Fitting a minibinder to mouse GRB2-related adapter protein

How can a small helical protein cover a surface where aromatic rings lie among acidic and basic side chains? Burying a ring releases water, but burying a charge beside it can be costly unless a partner is supplied. This site on the mouse GRB2-related adapter protein poses that problem to an 88-residue minibinder.

Target sequence: MESVALYSFQATESDELAFNKGDTLKILNMEDDQNWYKAELRGAEGFVPKNYIRVKPHPWYSGRISRQLAEETLMKRNHLGAFLIRESESSPGEFSVSVNYGDQVQHFKVLREASGKYFLWEEKFNSLNELVDFYRTTTIAKRRQIFLCDEQPLIKPSRACFAQAQFDFSAQDPSQLSLRRGDIVEVVEREDPHWWRGRAGGRLGFFPRSYVQPVHL

Starting binder: ETDLERADRLFAEKKQLTNQMDQTEIEMFAELDKATSDKERQAIEKIYLPISFNLLLQRYAVMDQIEPIFIEDDDDDEQKRKKDLLNR

Modelled complex:
């Protein structure tokens, strides 16, 4: 969580972090002590007095709101990847990520391991902020491309991915897509590193990733 | 088994399948490098591509087990509402 120093502070103990008025500090822990945050500044960690710091809460954190209210809120924003984090009403301390998928809102559970790290899918994070930042550039959906987005973009970004066949590939199963060298394929799924799924000539199917080269169109 | 333990196990299984697909591809391209005709290349592909595709299908089956762990159930709010009614 980002913060701004209201006053300069000189460390008086070895575990304290010094800073100047106006410094931007990353707050690492807010809950361990009544009067101190654990913070990071320019690669150093230490404790800082809470009353010297103004914490900037993230607009995507909605606290304890219902699933239904999250859906209504995100559908009103009406853009793909609009999102919020909420605390579960039925299970305090558990968090969900609600995301606009265009025609509906999808809700993901954030798991927490014994170390206190959060994770969604295979990635683990020290904070909800780091989880959010990761999924701004990595799809949070497994079968489509959905990136967390705070604001409706001024220009709708193209998410389409294309590849060109470098070799002929003959489908050996109805779920596979035959390709001729030179064919352009719109890549629909890339989650697997060896078999991609794509569309060419109105047909949809799997093909070996190693038989194609990504192209920019 | 907790959701956390199940997720860790399933991600490890997914990684093992990916490693097997990596090895299958390495072996296929090693054989393709030796091929001198289209008929030889097609014979090699008929051996390795089905093995790789079967591993893909197994990997998708593992993903089908992973995804529900991370999807919030509609019933969370429903279960809370039922609990509140019972506690009246």
């Amino acid at each position: 969580m980002e913060s701004v120093a209201l006053y300069s502070f000189q460390a008086t103990e070895s575990d304290e972090l010094a800073f100047n008025k106006g410094d931007t500090l990353k707050i690492l822990n807010m809950e361990d002590d009544q009067n101190w945050y654990k913070a990071e500044l320019r690669g150093a960690e230490g404790f800082v007095p809470k009353n010297y710091i103004r914490v900037k809460p993230h607009p995507w954190y909605s606290g304890r709101i219902s699933r239904q209210l999250a859906e209504e809120t995100l559908m009103k924003r009406n853009h793909l990847g609009a999102f919020l984090i909420r605390e579960s009403e039925s299970s305090p301390g558990e968090f969900s990520v609600s995301v606009n998928y265009g025609d509906q809102v999808q809700h993901f559970k954030v798991l927490r391991e014994a170390s206190g790290k959060y994770f969604l899918w295979e990635e683990k994070f020290n904070s909800l902020n780091e989880l959010v930042d990761f999924y701004r550039t990595t799809t949070i959906a497994k079968r489509r491309q959905i990136f967390l987005c705070d604001e409706q973009p001024l220009i709708k970004p193209s998410r389409a991915c294309f590849a060109q066949a470098q070799f002929d590939f003959s489908a050996q199963d109805p779920s596979q897509l035959s390709l001729r060298r030179g064919d352009i394929v719109e890549v629909v799924e890339r989650e697997d590193p060896h078999w991609w799924r794509g569309r060419a000539g109105g047909r949809l199917g799997f093909f070996p990733r190693s038989y194609v080269q990504p192209v920019h169109l | 088994e907790t959701d956390l333990e199940r997720a860790d196990r399933l991600f490890a299984e997914k990684k093992q399948l990916t490693n097997q697909m990596d090895q299958t591809e390495i072996e296929m391209f090693a054989e393709l490098d030796k091929a001198t005709s289209d008929k030889e290349r097609q014979a090699i592909e008929k051996i390795y591509l089905p093995i790789s595709f079967n591993l893909l299908l197994q990997r998708y089956a593992v993903m089908d087990q992973i995804e529900p762990i991370f999807i919030e159930d509609d019933d969370d709010d429903e279960q809370k509402r039922k609990k509140d009614l019972l506690n009246r």

All structures and binding outcomes here are computed, and none comes from an experiment. Each round swaps one or more binder residues and compares the variant with the baseline, the best design so far.

1. E45->V replaces a glutamate in binder helix 2 that rests against target Y211 and hydrogen-bonds to it. Is this variant going to bind worse? Prediction: yes, worse, so E45 stays. Valine hardly reaches the tyrosine and has no polar group to offer it. Losing both the bond and the close fit probably explains the decline.

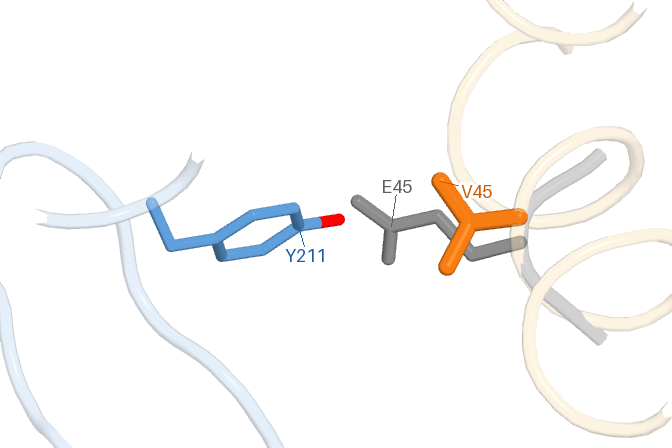
E45->V beside target Y211, with the old side chain gray, the new one orange and target residues blue. Throughout, dashed lines are the polar contacts of just the one model drawn; the description keeps to bonds found in a majority of the models.

2. M28->L changes a helix 1 residue that only grazes target Y211, while M63->Y changes a helix 2 residue lying against target K142. Would this variant be preferred over the baseline? Prediction: no, the baseline binds better, and both swaps are dropped. L28 remains at the margin, and Y63 touches target K142 and R143. Binder E25 loses its hydrogen bond to target H194, which may contribute, but neither swap can be blamed alone.

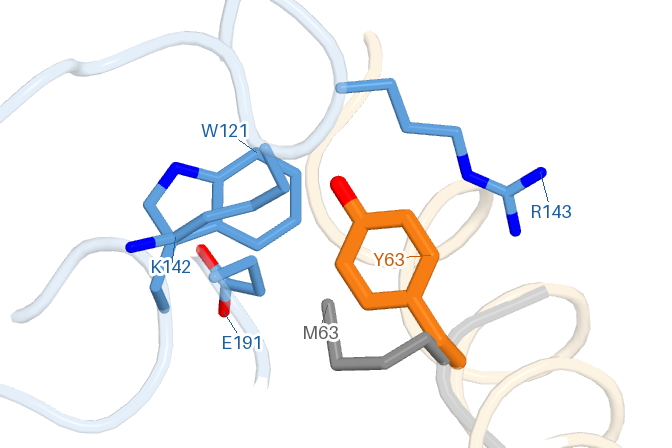
M63->Y with target W121, K142, R143 and E191.

3. Y60->F removes the hydroxyl from a helix 2 tyrosine that touches target R143 and F206 and hydrogen-bonds to E189. Does it improve complementarity? Prediction: no, binding is about unchanged, and Y60 stays. Phenylalanine keeps only the contact with target F206, suggesting that the ring matters more here than the hydroxyl.

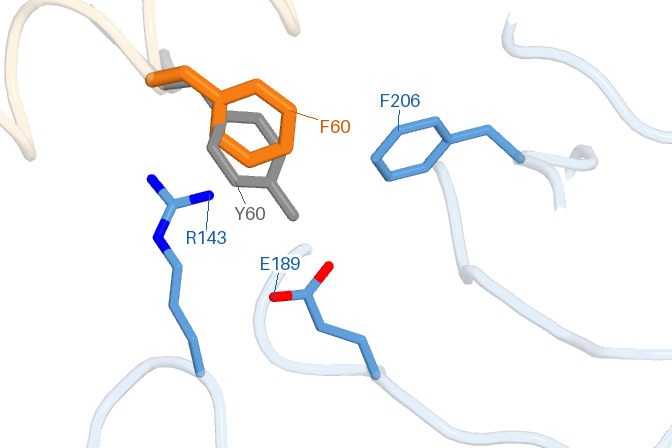
Y60->F with target R143, E189 and F206.

4. M63->N puts a small amide in place of the methionine against target K142. Is it affinity-enhancing, affinity-reducing or affinity-neutral? Prediction: slightly affinity-enhancing, and N63 joins the baseline. Asparagine still meets the lysine and also touches target W121. A compact polar group may suit these charged surroundings, although binder K14 loses a salt bridge to target E191.

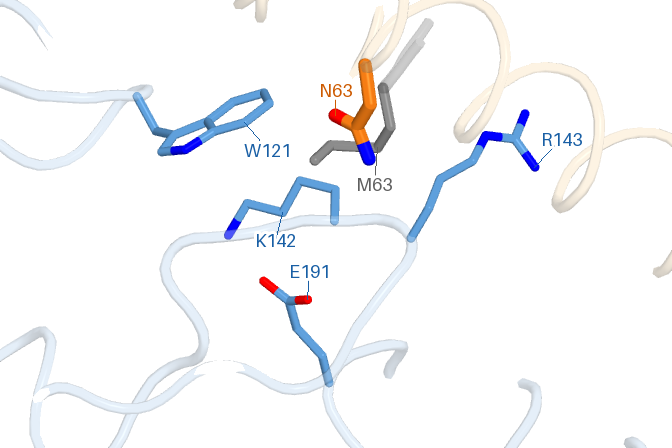
M63->N with target W121, K142, R143 and E191.

5. S52->W enlarges a helix 2 serine that sits against target W195 and hydrogen-bonds to it. True or false: this boosts affinity. Prediction: false; affinity falls sharply, so S52 stays. The new ring touches target H194, W195 and P208, but the serine's bond is gone, as is the one from binder E25 to target H194. The bulk probably disrupts a closely fitted polar arrangement, which extra contact cannot repay.

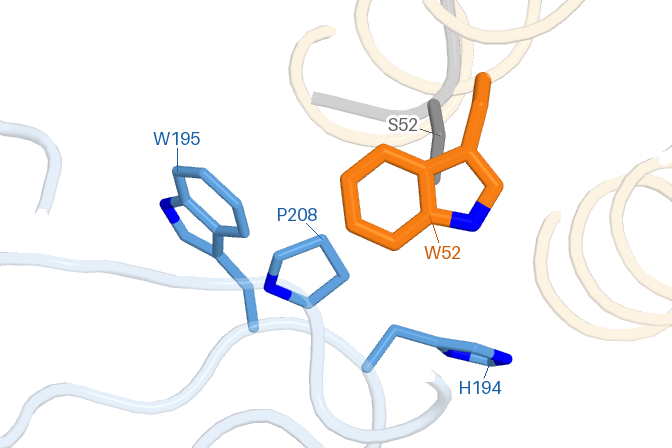
S52->W with target H194, W195 and P208.

6. L49->F replaces a helix 2 leucine nestled against target F169 and W195. What is the likely effect? Prediction: likely no real change in binding, and the baseline keeps L49. The ring extends to target P208 and Y211, but binder F29 loses contact with that tyrosine and binder E25 loses its hydrogen bond to target S210. The gains and losses may cancel.

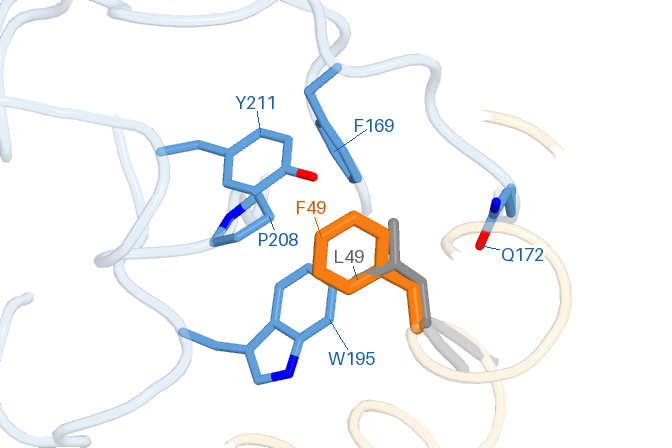
L49->F with target F169, Q172, W195, P208 and Y211.

7. F11->K puts a charge in helix 1, where phenylalanine lies against target F119, W121 and E122. Is this variant going to bind worse? Prediction: yes, far worse, and F11 stays. The binder shifts on the target, leaving lysine only brushing target Q104. A flexible, charged chain is a poor substitute for a ring among aromatic neighbours, so F11 probably helps anchor the binder.

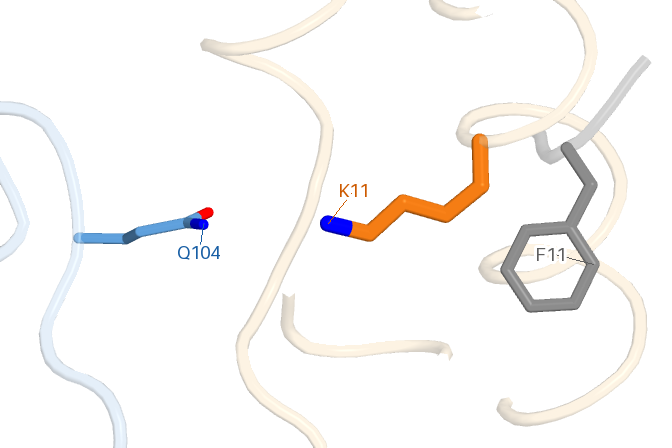
F11->K near target Q104, with the old binder overlaid on the new pose.

8. I66->F exchanges a branched helix 2 side chain, in contact with target W121, for a ring. Would this variant be preferred? Prediction: no, the baseline binds far better and keeps I66. The binder moves, F66 meets target R143, and binder F11 leaves target F119, W121 and E122. The ring probably cannot fit the space isoleucine fills, even though both are hydrophobic.

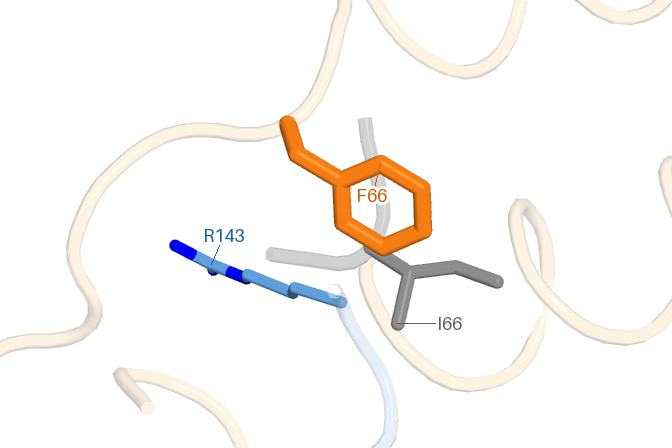
I66->F near target R143, with the old binder overlaid on the new pose.

9. I71->S changes the loop after helix 2, where isoleucine leans on target Q106 and F108. Does it improve the fit? Prediction: no, binding worsens, so I71 stays. Serine makes only glancing contact with target H107 and K109, and binder E72 no longer rests against that lysine. The loop seems to need a nonpolar side chain to seat it against the target's strand.

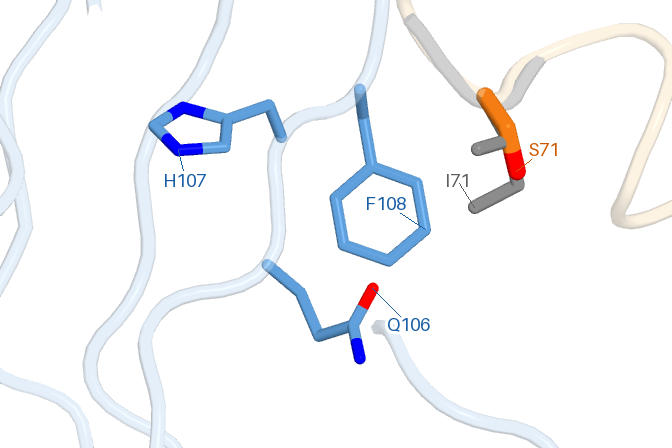
I71->S with target Q106, H107 and F108.

10. F53->T shrinks a helix 2 residue that touches target D173, Q176, W195 and F206. Does this enhance affinity, reduce it or leave it alone? Prediction: it reduces affinity, and F53 stays. Threonine touches target Q172 and hydrogen-bonds to Q176 but misses the aromatic residues. Binder L49 and S52 also lose their packing against target W195. The new bond apparently cannot replace the ring's broad coverage.

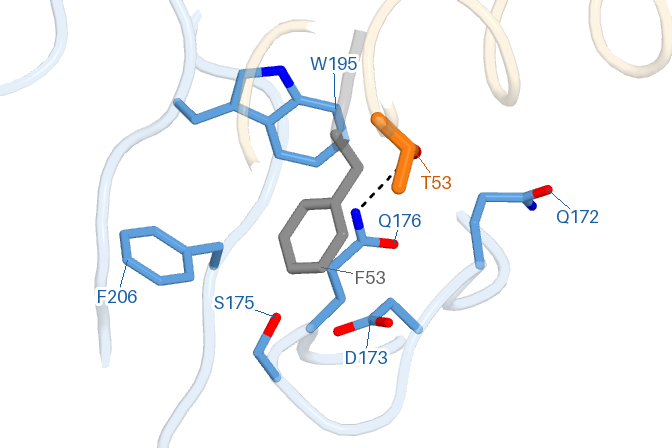
F53->T with target Q172, D173, S175, Q176, W195 and F206.

11. Y60->E puts an acid where the baseline's tyrosine lies against target R143 and F206. True or false: this raises affinity. Prediction: false; affinity goes down, and Y60 stays. Glutamate forms a salt bridge with target R143, but leaves F206 and approaches the negative charge of E191. Since phenylalanine is tolerated here, losing the ring is a likely cause, perhaps compounded by repulsion.

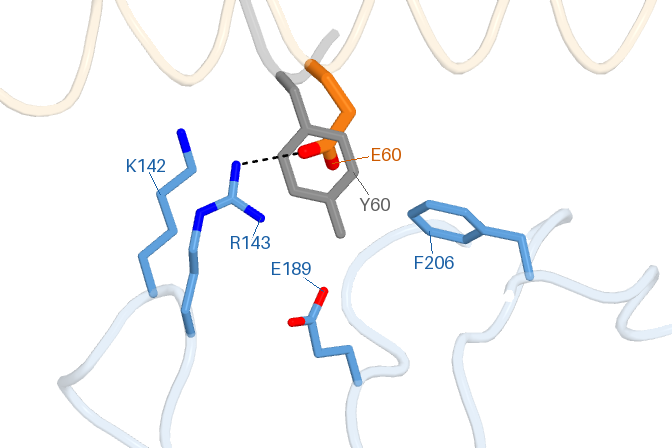
Y60->E with target K142, R143, E189 and F206.

12. R59->S shortens a helix 2 residue that forms a salt bridge with target D192. What effect should we expect? Prediction: likely no real change in binding, so the baseline retains R59. Serine scarcely reaches the aspartate. The bridge may be worth little overall, as often happens when water competes for both charges.

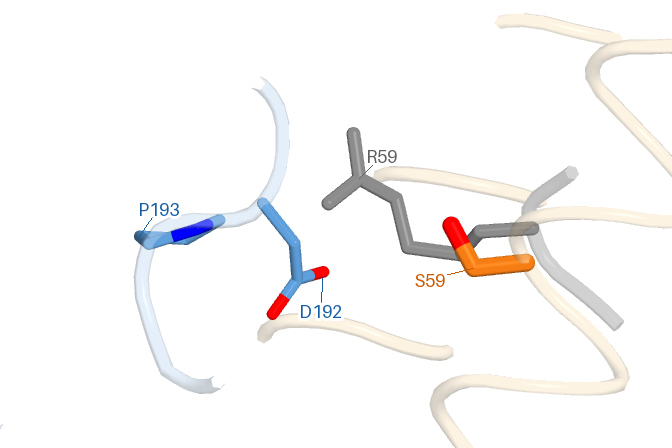
R59->S with target D192 and P193.

13. E67->I removes a charge from helix 2, where the baseline's glutamate rests on target W121. Is this variant going to bind worse? Prediction: no, better, and I67 is carried forward with N63. Isoleucine touches target W121 and K142, contacts that binder N63 now gives up. A nonpolar side chain probably suits the tryptophan ring and the lysine's carbon chain better. Salt bridges also return from binder D3 to target K109 and from binder K14 to target E191, and these may help.

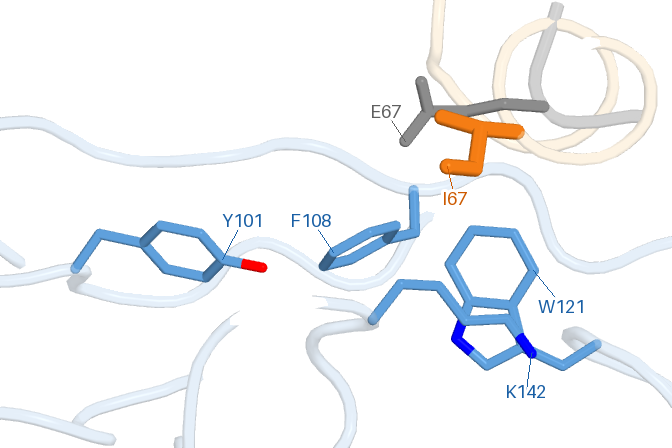
E67->I with target Y101, F108, W121 and K142.

14. D77->E lengthens an acid in helix 3 that has no lasting contact with the target. Would this variant be preferred over the baseline? Prediction: no; neither binds better, and D77 stays. Glutamate finds no stable partner either, as might be expected for a conservative swap outside the interface.

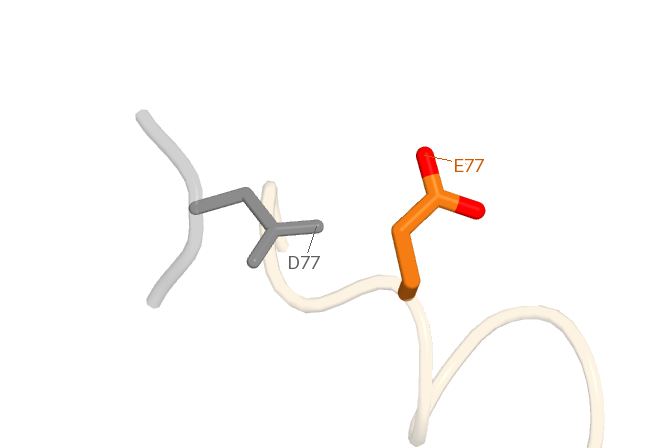
D77->E, with the old binder overlaid on the new pose and no target residue near enough to draw.

15. L49->F is now made on the baseline containing I67, where leucine still touches target F169 and W195. Does it improve complementarity? Prediction: yes, binding improves, and F49 is kept. As in round 6, the ring adds target P208 and Y211, but this time no contacts are lost elsewhere. That may explain the difference, although the contacts do not show how the distant I67 would bring it about.

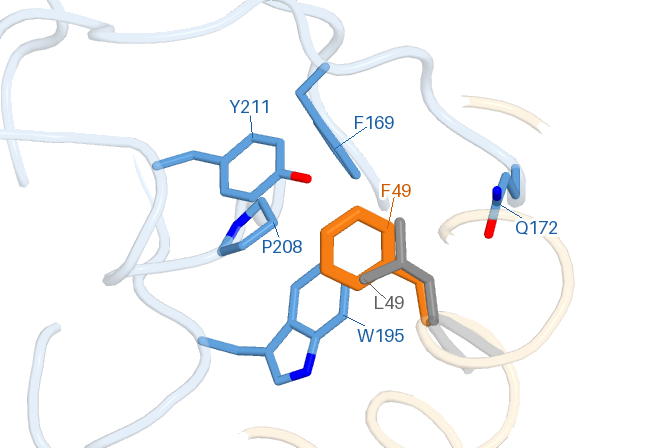
L49->F with target F169, Q172, W195, P208 and Y211.

16. L56->F enlarges a helix 2 residue set against target D192, W195 and F206, while D73->S changes a loop residue that only skims target R67. Is the pair affinity-enhancing, affinity-reducing or affinity-neutral? Prediction: slightly affinity-enhancing, and both are kept. Each position retains its partners, while binder Y60 gains backbone and side-chain hydrogen bonding to target R143. Those bonds or fuller packing by F56 could explain the gain, but the swaps' contributions cannot be separated.

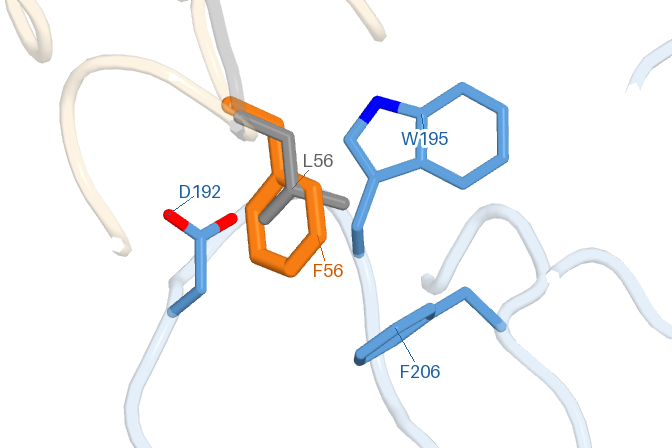
L56->F with target D192, W195 and F206.

The best design of the series carries L49->F, L56->F, M63->N, E67->I and D73->S. It is predicted to bind far better than the start, and its interface is modelled with confidence.

Final binder: ETDLERADRLFAEKKQLTNQMDQTEIEMFAELDKATSDKERQAIEKIYFPISFNLFLQRYAVNDQIIPIFIESDDDDEQKRKKDLLNR

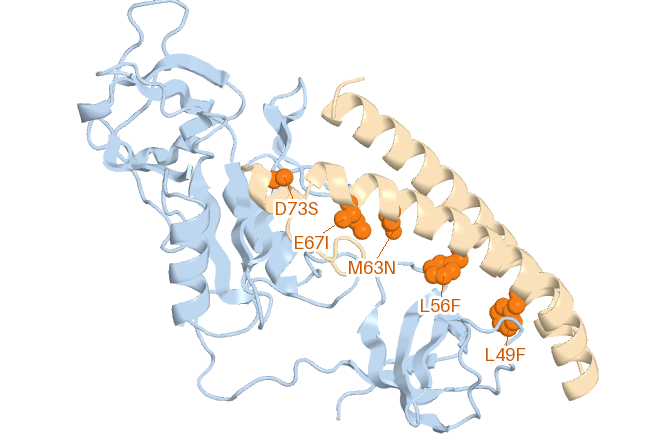
The whole final complex, with the target pale blue, the binder pale orange and side chains that differ from the start as orange spheres.

What does this target want from a binder? The predictions favor well-fitted nonpolar cover over two aromatic patches. Around target W195, they favor binder rings at 49, 53 and 60, with the gain at 49 depending on the rest of the sequence, and accept leucine or phenylalanine at 56. Beside these belong a small hydrogen-bonding residue at 52 and a polar one at 45 long enough to reach target Y211. Around target W121, they favor binder F11 with isoleucines at 66 and 67 and, slightly, asparagine at 63.

In the adjoining loop, the predictions favor nonpolar I71 against target F108. In the model, binder F70 and E72 bond to the target's backbone, and E72 pairs with target R67 and R86, though no swap tests either position. Binder positions 59 and 77 tolerate the changes tried. The predictions argue against large rings at 52 or 66, small polar residues at 53 or 71, and trading the ring at 11 or 60 for a charge, even when a new salt bridge is on offer.